Q: The target is a bacterial glutaredoxin: MASVIIYTTNSCPYCKAAKNLLHSKGIPYQEINVEEDQTKRKWLTQVTGQRTVPQIFINDKSIGGFQELSELDQEGKLDGMLV

The starting design is a 74-residue minibinder: SNKSKKSERRRRRNRELLEILIEVLKEAKETKKFTEDDLDDLETFLENHKDSDPELAEEAEKLFEEVKEIFKSR

Folding the sequences together gives this model.
Amino acid sequence: MASVIIYTTNSCPYCKAAKNLLHSKGIPYQEINVEEDQTKRKWLTQVTGQRTVPQIFINDKSIGGFQELSELDQEGKLDGMLV
Amino acid sequence: SNKSKKSERRRRRNRELLEILIEVLKEAKETKKFTEDDLDDLETFLENHKDSDPELAEEAEKLFEEVKEIFKSR
Repeated sequence: MASVIIYTTNSCPYCKAAKNLLHSKGIPYQEINVEEDQTKRKWLTQVTGQRTVPQIFINDKSIGGFQELSELDQEGKLDGMLV
Repeated sequence: SNKSKKSERRRRRNRELLEILIEVLKEAKETKKFTEDDLDDLETFLENHKDSDPELAEEAEKLFEEVKEIFKSR
């Protein structure tokens, strides 16, 4: 079974947009809020090269944030990654 | 045409993002739980997308100003 993890903070419109997209596609995901977790935020930056949220992983592979998720969906690639 | 279809999808996505911004701003106004960094991020988000729909942008700007007033009163 495919896994989707999204790292978020509070009051984050792009995080909400990413979750809305996942919901609209019927894709289950785990949300990890890192607002108060500086250790996890540092780890995310080291792993992805990006310090911003959301940070989305599909099957343990970083795909980036909302823009990248949206592009995968528009290209018809997202459903194939999760079946 | 591809340009027309691409432009229409971009406008629809940007409208959806503005609607999401409005929803986030309403939540911030109701809960009053947000930081100065949150305000900076919300302002940037608004600037990035406000040209997509003038009526939604006006509503978002009004809400953003209300949230800013709440921050100043804290």

How does it sit on the target?

A: The structures and outcomes here are all computed, not measured, so every binding effect is a prediction.

On the binder's first helix, Leu17 rests against target Phe66, Ile20 against target Pro13, Lys16 and Ala17, and Val24 against target Ser11 and Pro13. Glu23 and Glu27 form salt bridges with target Lys16.

On its second helix, Asp38 touches target Ser11, close to the like charge of target Glu35. Leu42 and Phe45 cover target Pro13, and Phe45 also meets target Tyr14, to which the binder's His49 hydrogen-bonds.

Q: Is the effect of the binder mutation Asp53Ser on affinity positive, negative, or null?

A: Null, as predicted, so the starting design remains the incumbent, the best so far. Neither side chain at this loop position keeps contact with the target.

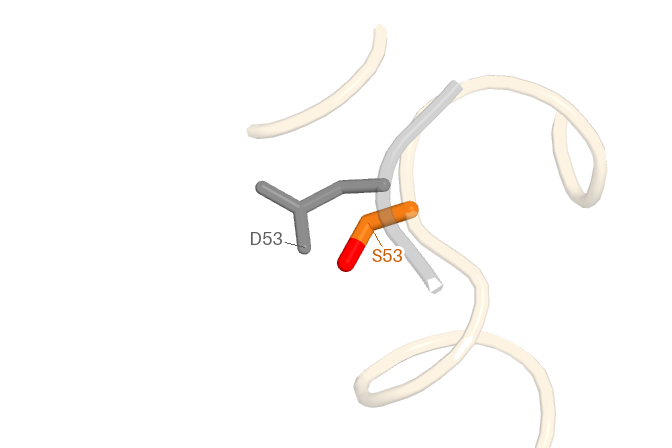
Asp53Ser, with the old side chain gray and the new one orange; target residues, blue in close-ups, are too distant to appear. Dashes in these pictures mark polar contacts in a single prediction; a bond that most other predictions lack is treated as absent in the text.

Q: How would you characterise the impact of Leu42Tyr on the bound state?

A: The modelled bound state is stabilised, making this candidate the incumbent. Tyrosine preserves leucine's contact with target Pro13 while also touching and hydrogen-bonding to target Ser11. A ring with a hydroxyl plausibly suits this neighbouring proline and serine. Elsewhere, binder Asn48 gains a hydrogen bond to target Tyr14.

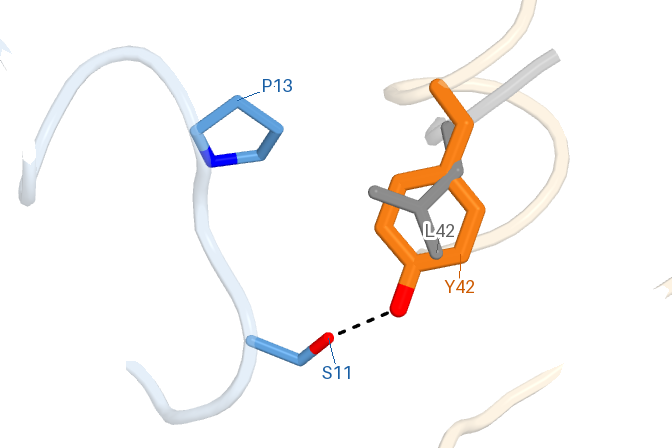
Leu42Tyr beside target Ser11 and Pro13.

Q: Give me a call on Lys32Gly, Tyr42Gln and Asn48Arg: keep, cut, or indifferent?

A: Cut; predicted binding worsens. Gln42 still meets target Pro13 but bonds to the backbone of target Ser11 instead of its side chain. Arg48 retains the bond to target Tyr14, and loop position 32 stays free. Losing tyrosine may be the cost, though this candidate doesn't isolate it.

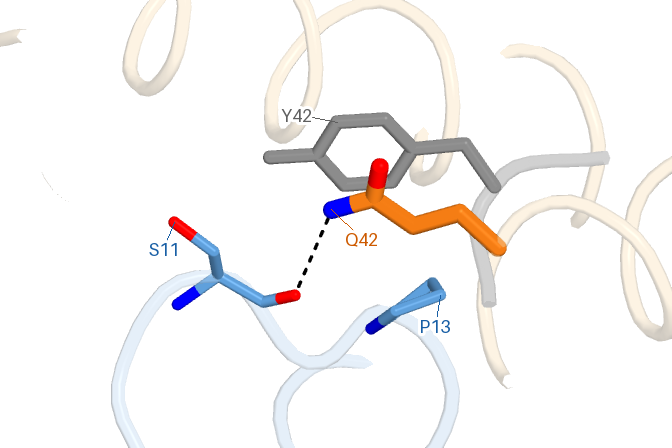
Tyr42Gln with target Ser11 and Pro13.

Q: Say whether combining Asp37Glu, Asp41Ser and Glu47Gln raises binding.

A: It does in the prediction, and all three carry forward. None of the original second-helix residues has a lasting contact. The longer Glu37 now forms a salt bridge with target Arg41, Ser41 grazes target Ser11 and Pro13, and Gln47 stays clear. The credit can't be divided among them.

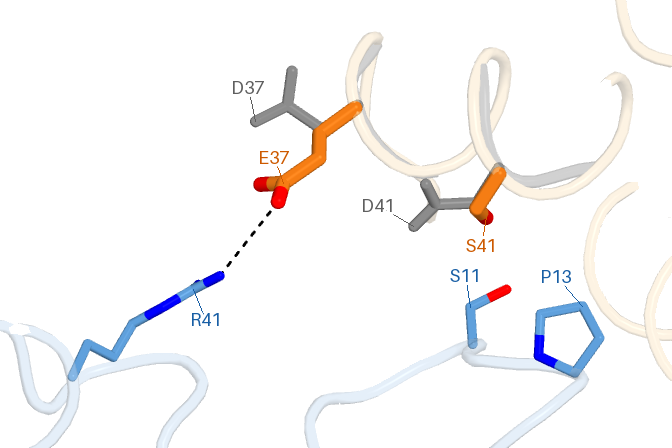
Asp37Glu and Asp41Ser near target Ser11, Pro13 and Arg41.

Q: Do Lys6Ala, Ser41Ala and His49Tyr undermine what the incumbent already does well?

A: Yes, predicted binding falls sharply. Position 6 remains off the interface, Ala41 gives up serine's faint contacts, and Tyr49 touches and hydrogen-bonds to target Tyr14 as histidine does. These contacts don't explain so large a loss.

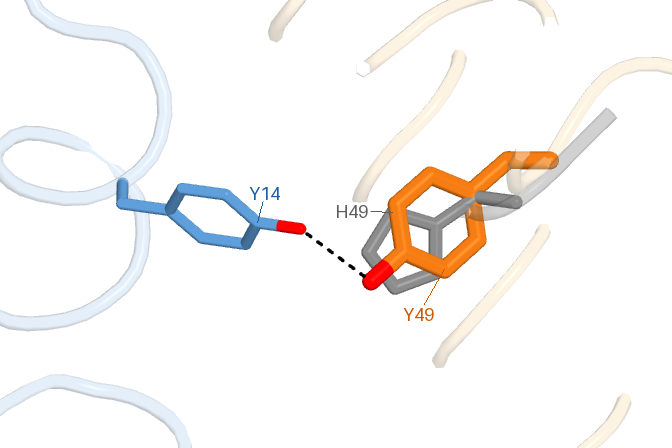
His49Tyr next to target Tyr14.

Q: Are Arg13Glu, Leu21Phe and Glu37Met together positive, negative, or null for affinity?

A: Strongly negative, by prediction. Reversing the charge at first-helix position 13 removes a salt bridge to target Asp73, and Met37 cannot pair with target Arg41. Phe21 meets target Pro13 as leucine does, but binder Tyr42 loses its bond to target Ser11. Any of these polar losses could contribute.

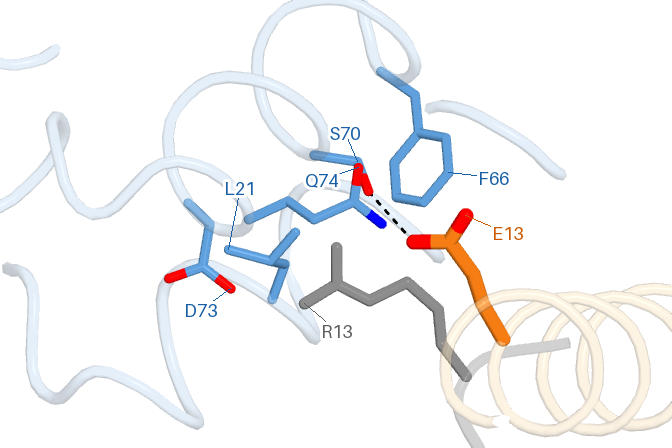
Arg13Glu among target Phe66, Ser70, Asp73 and Gln74.

Q: What do Leu17Val, Glu23Leu and Tyr42Trp do to the bound state?

A: It is greatly destabilised in the model. Val17 still reaches target Phe66, but Leu23 forfeits the salt bridge to target Lys16, and Trp42 bonds to the backbone of target Ser11. Binder Leu21 and Val24 come away from target Pro13, perhaps to accommodate the larger ring.

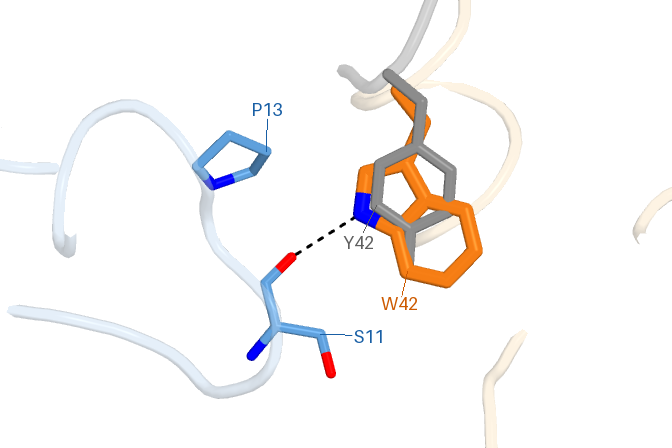
Tyr42Trp beside target Ser11 and Pro13.

Q: Tyr42Met alone: keep, cut, or indifferent?

A: Cut; computed binding is far worse. Methionine lies against target Ser11 and Pro13 but lacks tyrosine's hydrogen bond. This suggests that nonpolar contact alone is a poor substitute here.

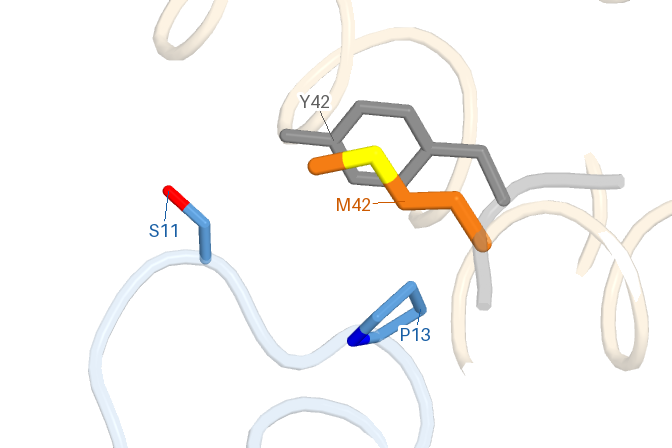
Tyr42Met with target Ser11 and Pro13.

Q: Say whether His49Phe raises binding.

A: It doesn't; it lowers predicted binding steeply. Histidine presses against target Tyr14 and hydrogen-bonds to it, whereas phenylalanine has no polar group and only skims it. Binder Glu37 also loses its bridge to target Arg41, so the cost may extend beyond one site.

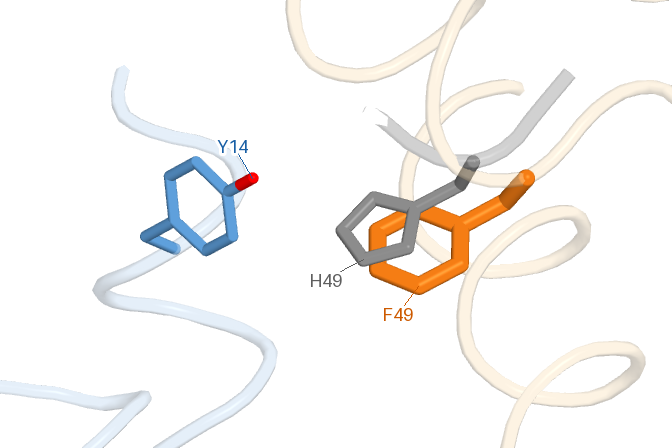
His49Phe next to target Tyr14.

Q: Do Glu19Lys, Thr44Asp and His49Tyr undermine the incumbent?

A: No, they build on it: predicted binding improves, and this candidate takes over. Asp44 hydrogen-bonds to target Tyr14, where threonine has no lasting contact. Tyr49 only brushes target Tyr14, Phe66 and Gln67, and position 19 stays uninvolved. Asp44 may replace the bond histidine supplies. His49Tyr has now appeared in both a loss and a gain, so its companions seem to matter.

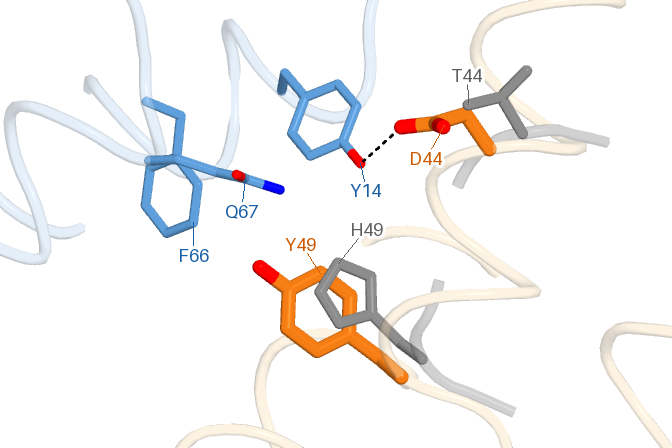
His49Tyr and Thr44Asp near target Tyr14, Phe66 and Gln67.

Q: Is Tyr42Gln by itself positive, negative, or null?

A: Negative for predicted affinity. Contact with target Pro13 survives, but the hydrogen bond again moves to the backbone of target Ser11, and binder Arg13 loses a bond to target Gln74. A flexible amide apparently can't replace a hydroxyl held on a ring.

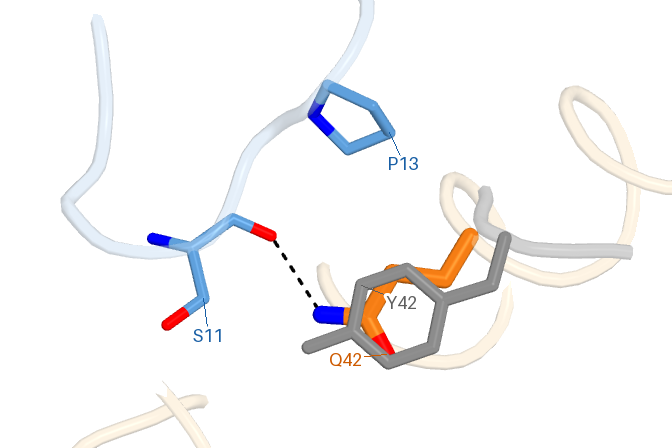
Tyr42Gln beside target Ser11 and Pro13.

Q: How would you characterise the bound state with Leu17Gly, Glu23Asp and Phe45Arg?

A: It is predicted to be severely destabilised. The binder can't be placed reliably, so its new contacts are unknown. In the incumbent, Leu17 covers target Phe66, Phe45 covers target Pro13 and Tyr14, and Glu23 grazes target Lys16. Replacing hydrophobic residues with a helix-weakening glycine and a charge is a plausible cause.

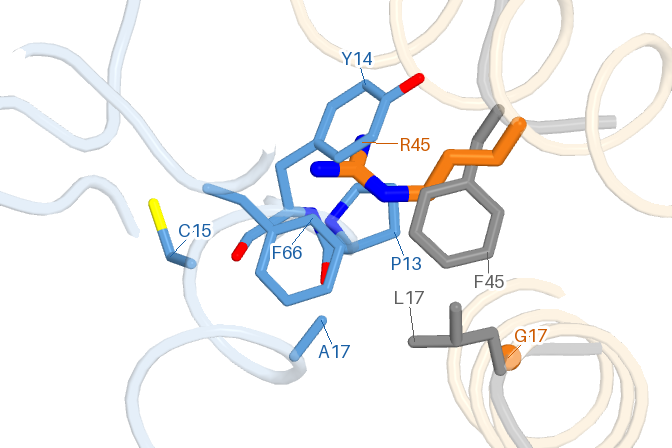
Phe45Arg and Leu17Gly, overlaid on the incumbent's pose, near target Pro13, Tyr14 and Phe66.

Q: What is your call on Ser41Ala, Tyr42Met and Asn48Lys?

A: Cut; expected binding worsens. Ala41 settles against target Pro13, Met42 drops the bond to target Ser11, and Lys48 bonds to target Gln67 in place of Tyr14. Methionine is a suspect, given its earlier result alone.

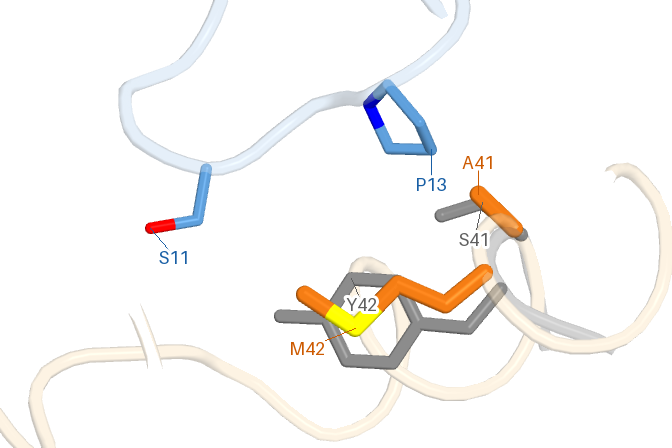
Tyr42Met and Ser41Ala with target Ser11 and Pro13.

Q: Does Asn48Arg alone raise binding?

A: It doesn't; predicted binding is about flat, and the incumbent stays. Arginine keeps the hydrogen bond to target Tyr14 and extends to target Gln67, which binder Tyr49 now bonds to. The extra contacts bring no evident benefit.

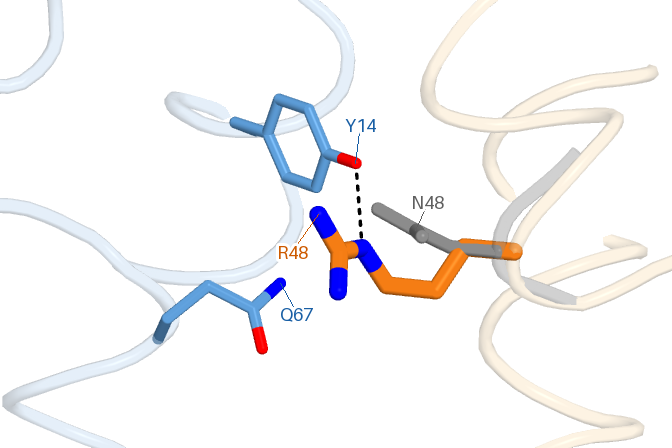
Asn48Arg near target Tyr14 and Gln67.

Q: Do Ile20Thr, Glu23Leu and Lys33Tyr undermine the incumbent?

A: No, the candidate keeps pace in the predictions, without replacing it. Thr20 stays against target Lys16, leaves target Ala17 and turns a contact with target Asn20 into a hydrogen bond. Leu23 gives up only a faint touch on target Lys16, and loop position 33 remains marginal. This looks like an even trade.

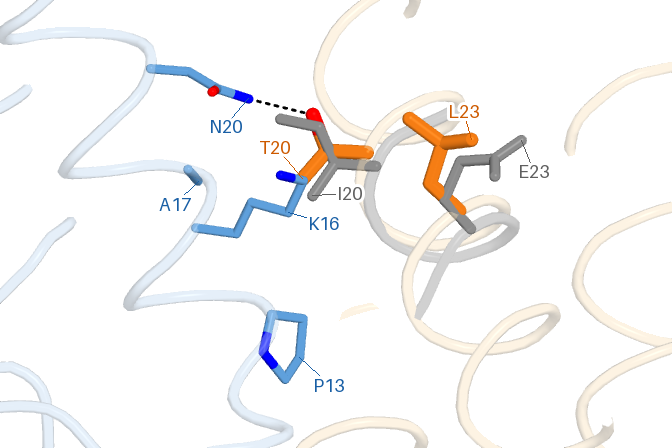
Ile20Thr and Glu23Leu near target Pro13, Lys16, Ala17 and Asn20.

Q: Is the effect of Glu37Arg positive, negative, or null?

A: Essentially null for computed affinity, so Glu37 stays. The salt bridge to target Arg41 gives way to a positive charge near target Arg41 and Arg51. That would ordinarily be unfavourable, which suggests this bridge contributes little.

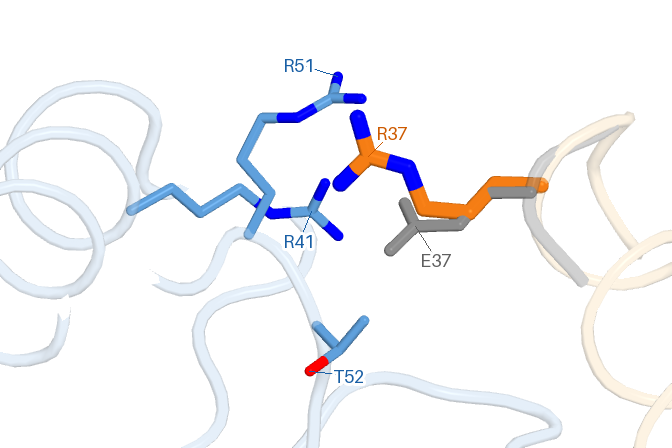
Glu37Arg near target Arg41, Arg51 and Thr52.

Q: How do Lys6Ala, Arg9Ala and Tyr42Gln affect the bound state?

A: The modelled complex is heavily destabilised. Gln42 again shifts its bond to the backbone of target Ser11. First-helix positions 6 and 9 have no lasting contact before or after, so their contacts don't explain why this fares worse than Tyr42Gln alone.

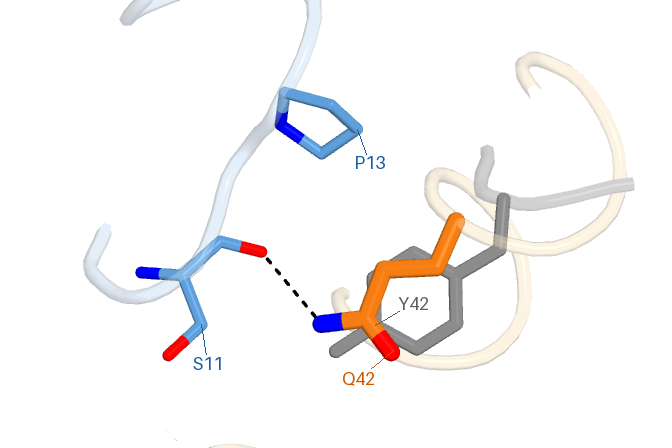
Tyr42Gln with target Ser11 and Pro13.

Q: Phe34Gln, Asp38Lys and Asn48His: keep, cut, or indifferent?

A: Cut; predicted binding is much worse. Lys38 trades contact with target Ser11 for a salt bridge to target Glu35 and a backbone bond to target Asn10. His48 bonds to target Tyr14 and Gln67, and loop position 34 stays peripheral. Binder Tyr42, however, switches its bond to the backbone of target Ser11, and binder Arg13 loses its bond to target Gln74. Those changes may outweigh the additions.

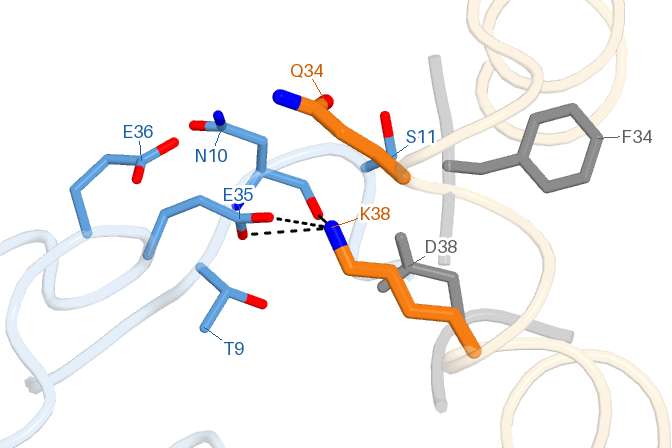
Asp38Lys and Phe34Gln near target Asn10, Ser11 and Glu35.

Q: Which design comes out best overall?

A: The incumbent carrying Glu19Lys, Asp37Glu, Asp41Ser, Leu42Tyr, Thr44Asp, Glu47Gln and His49Tyr: SNKSKKSERRRRRNRELLKILIEVLKEAKETKKFTEEDLDSYEDFLQNYKDSDPELAEEAEKLFEEVKEIFKSR

It is predicted to bind far better than the starting design, with a confidently modelled interface.

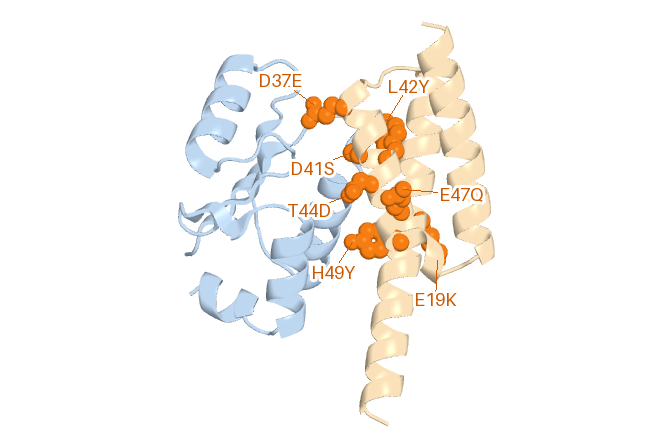
The final complex, with the target pale blue, the binder pale orange and the mutated side chains as orange spheres.

Q: What does this target want from a binder?

A: The predictions most clearly favour tyrosine at binder position 42, covering target Pro13 and bonding to the side chain of target Ser11. Leucine, methionine and glutamine each fare worse in single comparisons.

Around it lies a hydrophobic surface: binder Leu21, Val24 and Phe45 on target Pro13, and binder Leu17 on target Phe66, though none is tested alone. The predictions also favour hydrogen-bonding partners for target Tyr14, supplied by binder Asp44 and Asn48, with arginine tolerated at 48. Binder Arg13 adds a bond to target Gln74, while binder positions 20, 23, 33 and 37 appear more forgiving.

The predictions argue against stripping out the hydrophobic residues, removing a polar partner of target Tyr14 without a replacement, or adding peripheral salt bridges that disturb binder Tyr42.